A tyrosine at the very end of the target chain gave this site its character, offering a binder both a ring to pack against and a backbone to hydrogen-bond with. The target was a DUF3768 domain-containing protein from Alphaproteobacteria, and the binder was a 115-residue nanobody.

Target sequence: MNDAAKIAILNDRARQTFMDCRVVITQGIQSLGETATAEILSAVQSFDAFTADNDPYGEHDFGKIIYAGTDVFWKWDYYDLDFTMHSPDPTDTTVTARVLTIMLAEEY

Starting nanobody: QVQLVESGGALVQPGGSLRLSCAASGFSISIIDMRWYRQAPGKEREWVAGMFPPIGTISYEDSVKGRFTISRDDARNTVYLQMNSLKPEDTAVYYCNVKLHGEYWGQGTQVTVSS

The two are predicted to dock like this:
């Protein structure tokens, strides 16, 4: 299995469960209200619409959903365990802290 | 179109100061990680500093801590690297970097510290 496929599996598992990661919800998303925020989080967890156009490297590290006519982006970033710099190896969960950021498209 | 343009590199004497700029377009620096790297002649590119908005962290490579400061101006979509107490070993081409769908680099700005 190549590195992109390993990353995609780890990203999907963490996104679908919110386990083994930190989830960051921007002020733009929070300003939509608690109900909207919860529905957006659920939609991000269930996202599966990857295509060659929107996921050309096969890492499942970025996506777009539409909530009530509003475009929402989510993306993965990989840091070392101390949150001091990028991860030395995103395929290795023992050296990687995963952060999922959920934001309005206009904030991106 | 994602674009990064570094500027501010110059020839300075040891102990001097410079401020580098990285002007970004095609994305917002307010939520996207931005990194500074440098590459000295004949050496590999090395990480210098990073600004990580989603986790609220700024971090520096050990040899520049206390001398270099990364900052940003959201209105200008520009990241800065203030370099103080410059040493000959800081001589390098300095690059800014972002990772979005792909990895993007500026073309670099030359900093030369010469006694």
């Amino acid at each position: 299995m190549n590195d992109a496929a390993k990353i995609a599996i780890l990203n999907d598992r963490a996104r679908q469960t919110f386990m083994d990661c930190r989830v960051v919800i921007t002020q733009g998303i929070q300003s939509l209200g608690e109900t909207a925020t919860a529905e957006i989080l659920s939609a991000v967890q269930s996202f599966d619409a990857f295509t060659a156009d929107n996921d050309p490297y096969g890492e499942h590290d970025f996506g777009k959903i539409i909530y009530a006519g509003t475009d929402v982006f989510w993306k993965w970033d990989y840091y070392d365990l101390d949150f001091t710099m990028h991860s030395p190896d995103p395929t290795d969960t023992t050296v990687t802290a995963r952060v999922l950021t959920i934001m309005l498209a206009e904030e991106y | 179109q994602v674009q990064l343009v570094e500027s501010g590199g110059a020839l300075v004497q040891p102990g001097g100061s410079l401020r580098l700029s990285c002007a970004a377009s095609g994305f917002s620096i307010s939520i996207i990680d931005m990194r500074w790297y440098r590459q000295a002649p004949g050496k590999e590119r090395e990480w210098v500093a990073g600004m990580f908005p989603p986790i609220g962290t700024i971090s520096y490579e050990d040899s520049v801590k206390g001398r270099f400061t990364i900052s940003r101006d959201d209105a200008r979509n520009t990241v800065y690297l203030q370099m103080n107490s410059l040493k000959p070993e800081d001589t390098a081409v300095y690059y800014c970097n972002v990772k979005l769908h792909g990895e993007y680099w500026g073309q670099g700005t030359q900093v030369t510290v010469s006694s």

Numbering runs sequentially along each chain, without an antibody scheme. At the start, the nanobody's CDR1 and CDR3 met that terminal Tyr108, while CDR2 and nearby framework residues covered target Tyr79 and the loop from Phe83 to His86. Each candidate carried one binder mutation and was compared with the best design so far, called the reference. All structures and outcomes described here were computed, and none was measured by experiment.

## Candidate 1: Ile31→Val

Ile31, in CDR1, lay against target Thr26, Thr101 and Met103. Predicted affinity for the valine variant stayed about the same, and the reference was retained. Valine kept Met103 and traded the threonines for Glu107, suggesting some latitude in how this patch was covered.

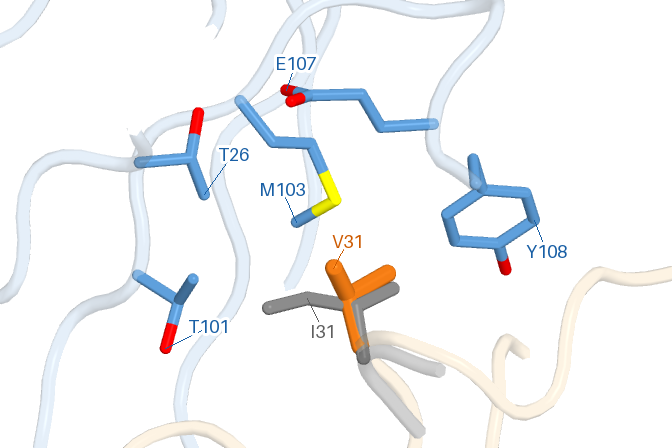
Ile31→Val, with the old side chain gray, the new one orange, and target Thr26, Thr101, Met103, Glu107 and Tyr108 blue. The close-ups each come from a single predicted structure, whose polar contacts are dashed; the discussion ignores those that don't recur across predictions.

## Candidate 2: Ile32→His

The neighboring binder residue, Ile32, rested on target Lys75 and Tyr108. With histidine swapped in, the nanobody was predicted to bind more strongly and became the reference. His32 kept both partners, and the backbone of binder Ile31 gained a hydrogen bond to Lys75. A flat, polar ring may have seated the loop better beside the lysine and tyrosine.

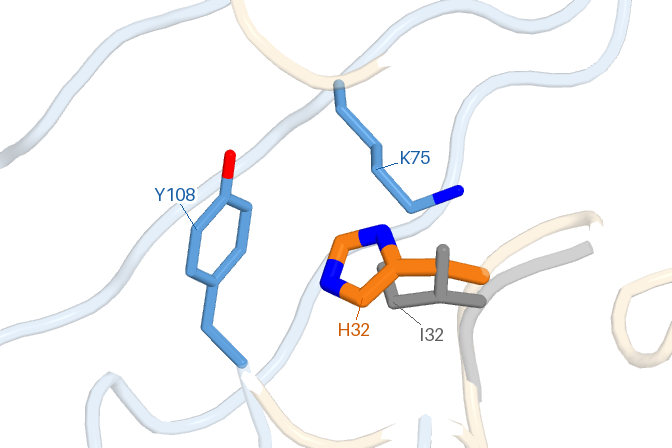
Ile32→His with target Lys75 and Tyr108.

## Candidate 3: Ser28→Thr

Ser28 of CDR1 shared a backbone-to-backbone hydrogen bond with target Tyr108. The threonine variant was modelled as about equal to the reference and was not adopted. The backbone bond survived, and an added hydrogen bond to the backbone of target Glu107 brought no evident benefit.

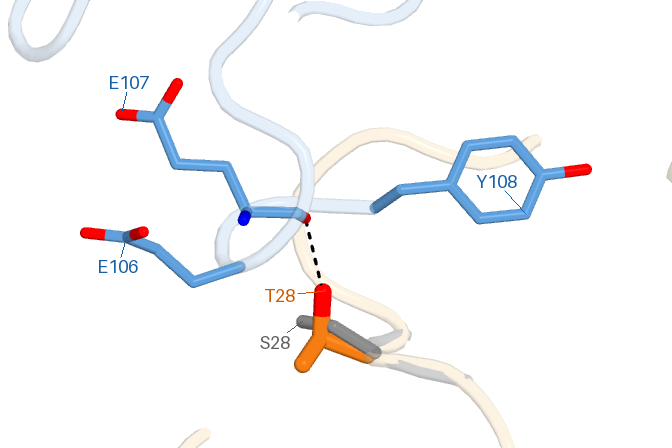
Ser28→Thr beside target Glu106, Glu107 and Tyr108.

## Candidate 4: Ile55→Tyr

In CDR2, Ile55 nestled against target Tyr79 and Phe83. The change to tyrosine hurt predicted binding badly, so isoleucine stayed. No reliable bound arrangement emerged; the longer, rigid side chain may have been too bulky for this aromatic patch.

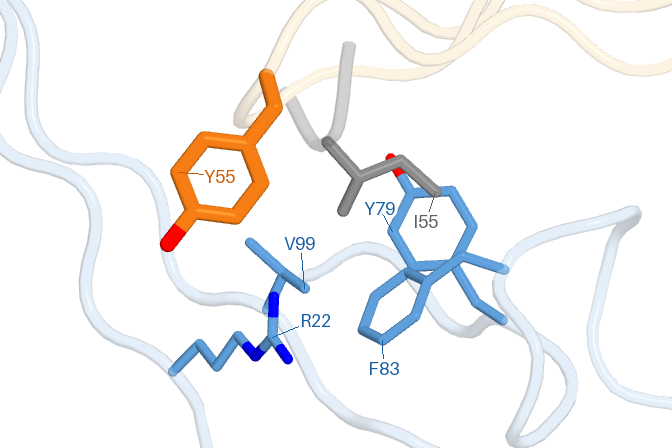
Ile55→Tyr among target Arg22, Tyr79, Phe83 and Val99.

## Candidate 5: His101→Phe

His101, in CDR3, leaned on target Phe62. Phenylalanine sharply reduced expected binding and was rejected. The complex could not be modelled with confidence, but an aromatic ring alone was apparently insufficient, hinting that histidine's polarity or smaller size mattered.

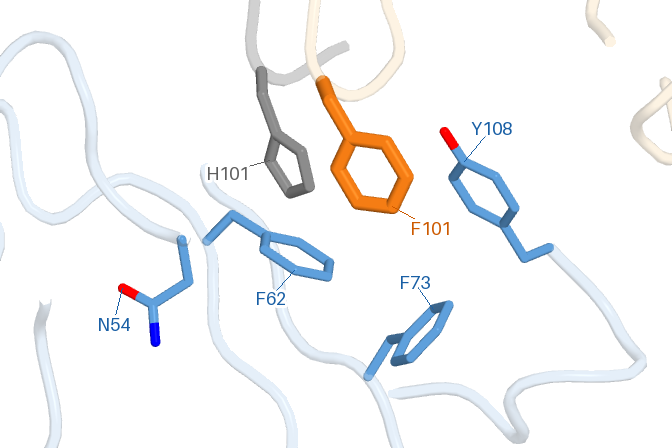
His101→Phe with target Asn54, Phe62, Phe73 and Tyr108.

## Candidate 6: Arg35→His

Arg35 of CDR1 formed a hydrogen bond with target His86. Computed affinity was essentially unchanged with histidine, and arginine remained. The new side chain only grazed His86, so the lost bond had probably been worth little on balance.

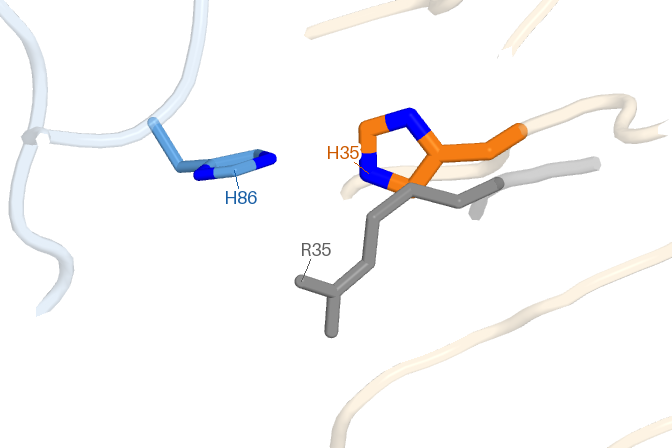
Arg35→His near target His86.

## Candidate 7: Asp33→Val

Asp33, in CDR1, both packed against and hydrogen-bonded to target Tyr79, while lying close to the like charge of target Asp77. Valine left the nanobody a far weaker binder in the prediction and was discarded. No trustworthy pose was found. Losing the hydrogen-bonding group plausibly cost more than relieving the repulsion saved.

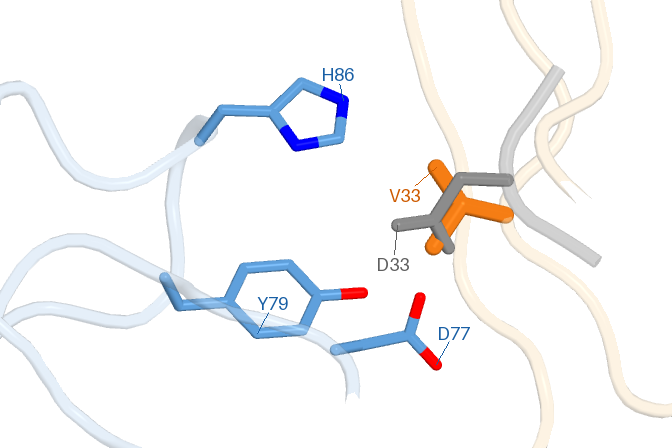
Asp33→Val with target Asp77, Tyr79 and His86.

## Candidate 8: Asp33→Asn

Asparagine put a neutral amide of similar shape in place of the carboxylate beside target Tyr79 and Asp77. Against the reference, it was predicted to be the weaker binder and was not kept. Asn33 preserved the Tyr79 contacts. Elsewhere, binder His101 gained a hydrogen bond to the backbone of target Asn54, while binder Ile31 lost its bond to Lys75. The carboxylate itself thus seemed useful, perhaps in positioning CDR1.

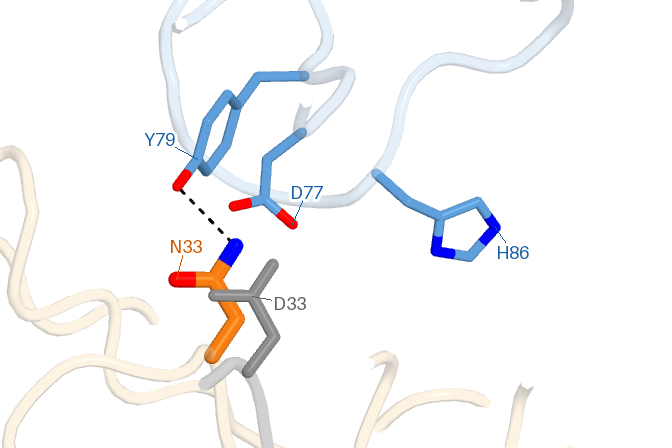
Asp33→Asn beside target Asp77, Tyr79 and His86.

## Candidate 9: Asp33→Gly

Glycine removed altogether the side chain that met target Tyr79. The mutation did severe harm to modelled binding and was dropped. The nanobody's placement became uncertain, possibly through both lost contact and a more flexible backbone.

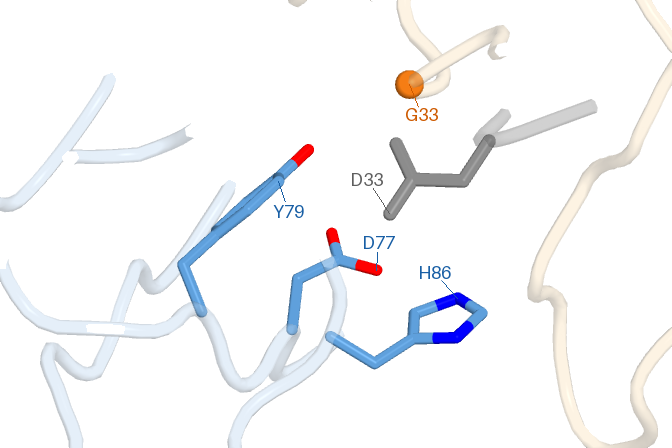
Asp33→Gly near target Asp77, Tyr79 and His86.

## Candidate 10: His101→Trp

Tryptophan enlarged the CDR3 ring that touched target Phe62, while retaining a ring NH. It greatly lowered predicted affinity, and histidine stayed. There was no dependable pose to inspect, but a hydrogen-bond donor on so large a ring appeared to be no substitute for the compact imidazole.

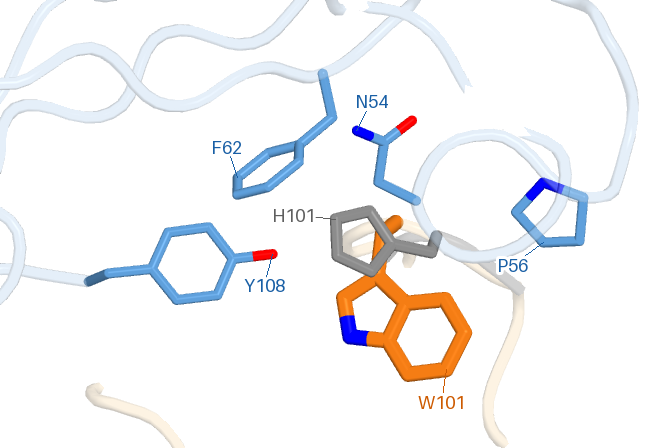
His101→Trp among target Asn54, Pro56, Phe62 and Tyr108.

## Candidate 11: His101→Leu

Leucine replaced the same ring on target Phe62 with a branched hydrocarbon. Expected affinity fell steeply, leaving the reference unchanged. Leu101 still reached Phe62, while binder Ile31 picked up target Glu107 and lost its backbone bond to Lys75. Hydrophobic contact with Phe62 was therefore probably only part of histidine's contribution.

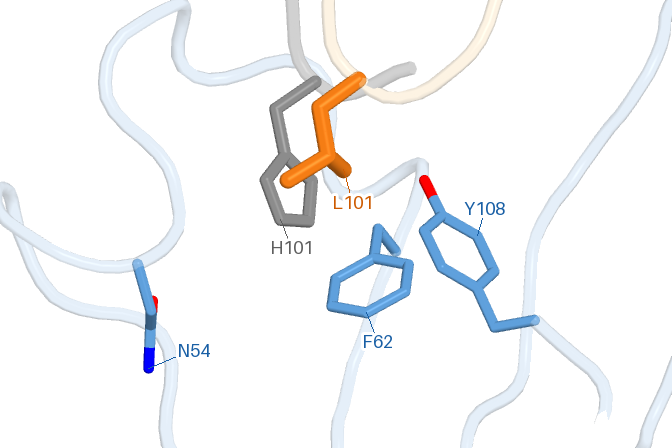
His101→Leu with target Asn54, Phe62 and Tyr108.

## Candidate 12: Asp33→Ala

Alanine trimmed the binder's partner for target Tyr79 to a methyl group. The swap gave a much weaker predicted binder, which was set aside. No convincing complex was obtained. Since alanine adds neither valine's branching nor glycine's flexibility, the missing carboxylate was the simplest explanation for all three.

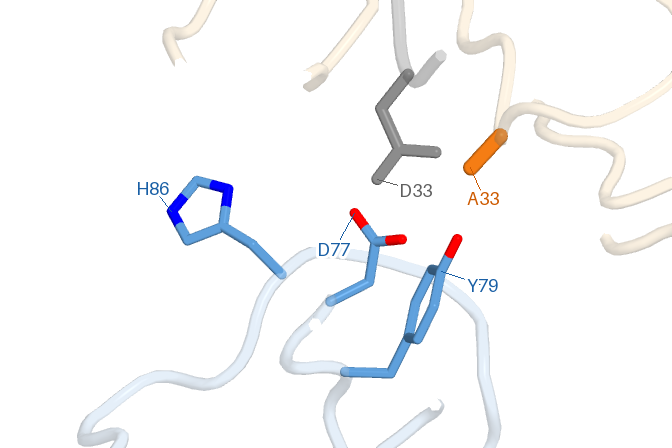
Asp33→Ala alongside target Asp77, Tyr79 and His86.

## Candidate 13: Asp33→Arg

Arginine reversed the charge of the residue that bonded to target Tyr79 near the acidic Asp77. Compared with the reference, it was computed to bind far more weakly and was rejected. Its pose was unresolved. Any attraction to Asp77 presumably could not make up for replacing a short hydrogen-bond acceptor with a long donor.

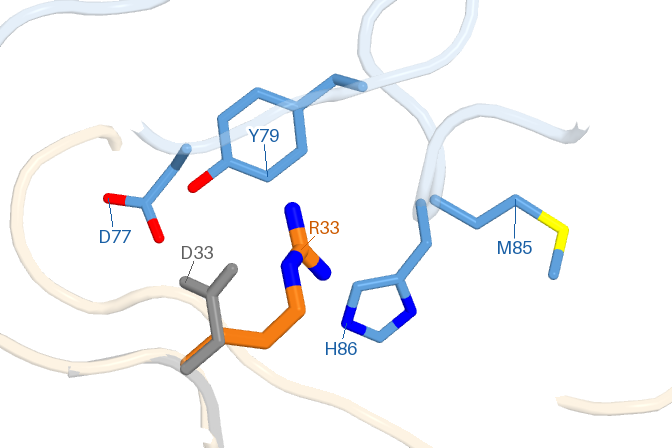
The Asp33→Arg variant laid onto the reference pose, with target Asp77, Tyr79, Met85 and His86.

## Candidate 14: His32→Tyr

Binder His32 sat against target Lys75 and Tyr108. Changing it to tyrosine was very damaging to predicted binding, so histidine was retained. The variant could not be placed reliably. Given that isoleucine had also been accommodated here, tyrosine may simply have been too long.

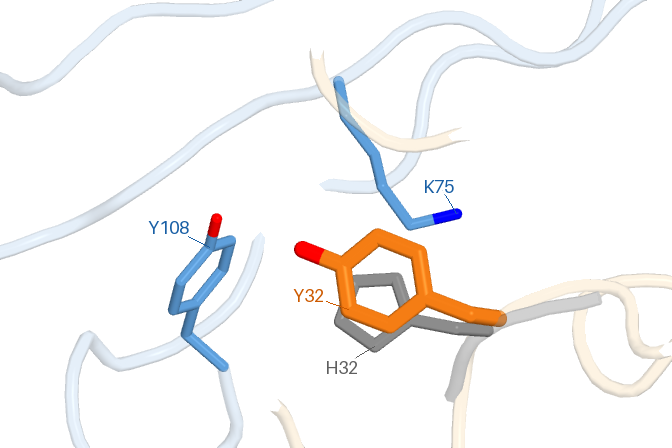
His32→Tyr beside target Lys75 and Tyr108.

## Candidate 15: Gly102→Arg

Gly102, in CDR3, made only glancing contact with target Tyr57. Arginine improved modelled binding and joined His32 in the reference. It too merely brushed Tyr57, so the contacts did not explain the gain, although a positive charge may have suited a target loop bearing Glu59 and Asp61.

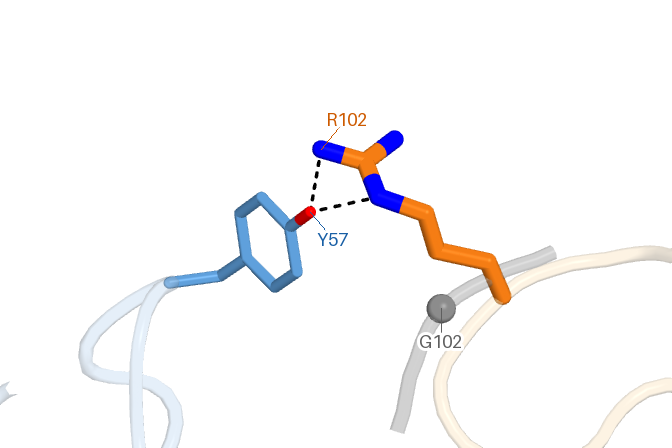
Gly102→Arg near target Tyr57.

## Candidate 16: Arg35→Gln

In this reference, binder Arg35 only skimmed target His86. Predicted affinity rose with glutamine, and the mutation was kept. Gln35 itself hardly touched His86, but binder Asp33 gained a hydrogen bond to that histidine, and binder Lys99 packed against it. A slim, flexible amide may have let these neighbors close in. Removing the charge alone seemed an incomplete explanation, since histidine had made no difference in an earlier reference.

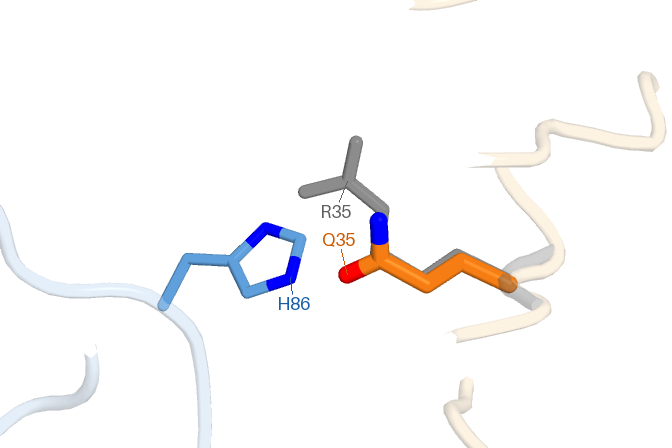
Arg35→Gln with target His86.

## The resulting interface

The best design combined Ile32→His, Gly102→Arg and Arg35→Gln. It was predicted to bind far better than the starting nanobody, through a confidently modelled interface.

Final nanobody: QVQLVESGGALVQPGGSLRLSCAASGFSISIHDMQWYRQAPGKEREWVAGMFPPIGTISYEDSVKGRFTISRDDARNTVYLQMNSLKPEDTAVYYCNVKLHREYWGQGTQVTVSS

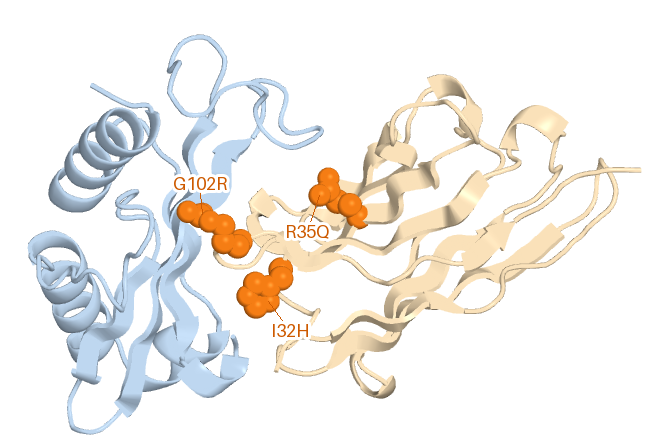
The final complex, with the target pale blue, the binder pale orange, and the side chains from Ile32→His, Arg35→Gln and Gly102→Arg as orange spheres.

Against this target, the predictions favored compact polar side chains next to the aromatic residues. Binder His32 lay on Lys75 and Tyr108, Asp33 hydrogen-bonded to Tyr79 and His86, and His101 met Phe62. They also favored glutamine at binder position 35 and arginine at 102, which in the final complex packed against target Tyr57 and formed a salt bridge with Glu59.

Hydrophobic contacts completed the interface, with binder Ile55 on target Tyr79 and Phe83, and the untested Trp47 and Phe52 on target Met85. Binder Ser28, Thr57 and Ser59 hydrogen-bonded to the target backbone. Conservative mutations at binder positions 28 and 31 were tolerated without gain.

The predictions disfavored larger aromatic side chains at binder positions 32, 55 and 101, leucine at 101, and every replacement tried for Asp33. That aspartate was best left in place despite the like charge beside it.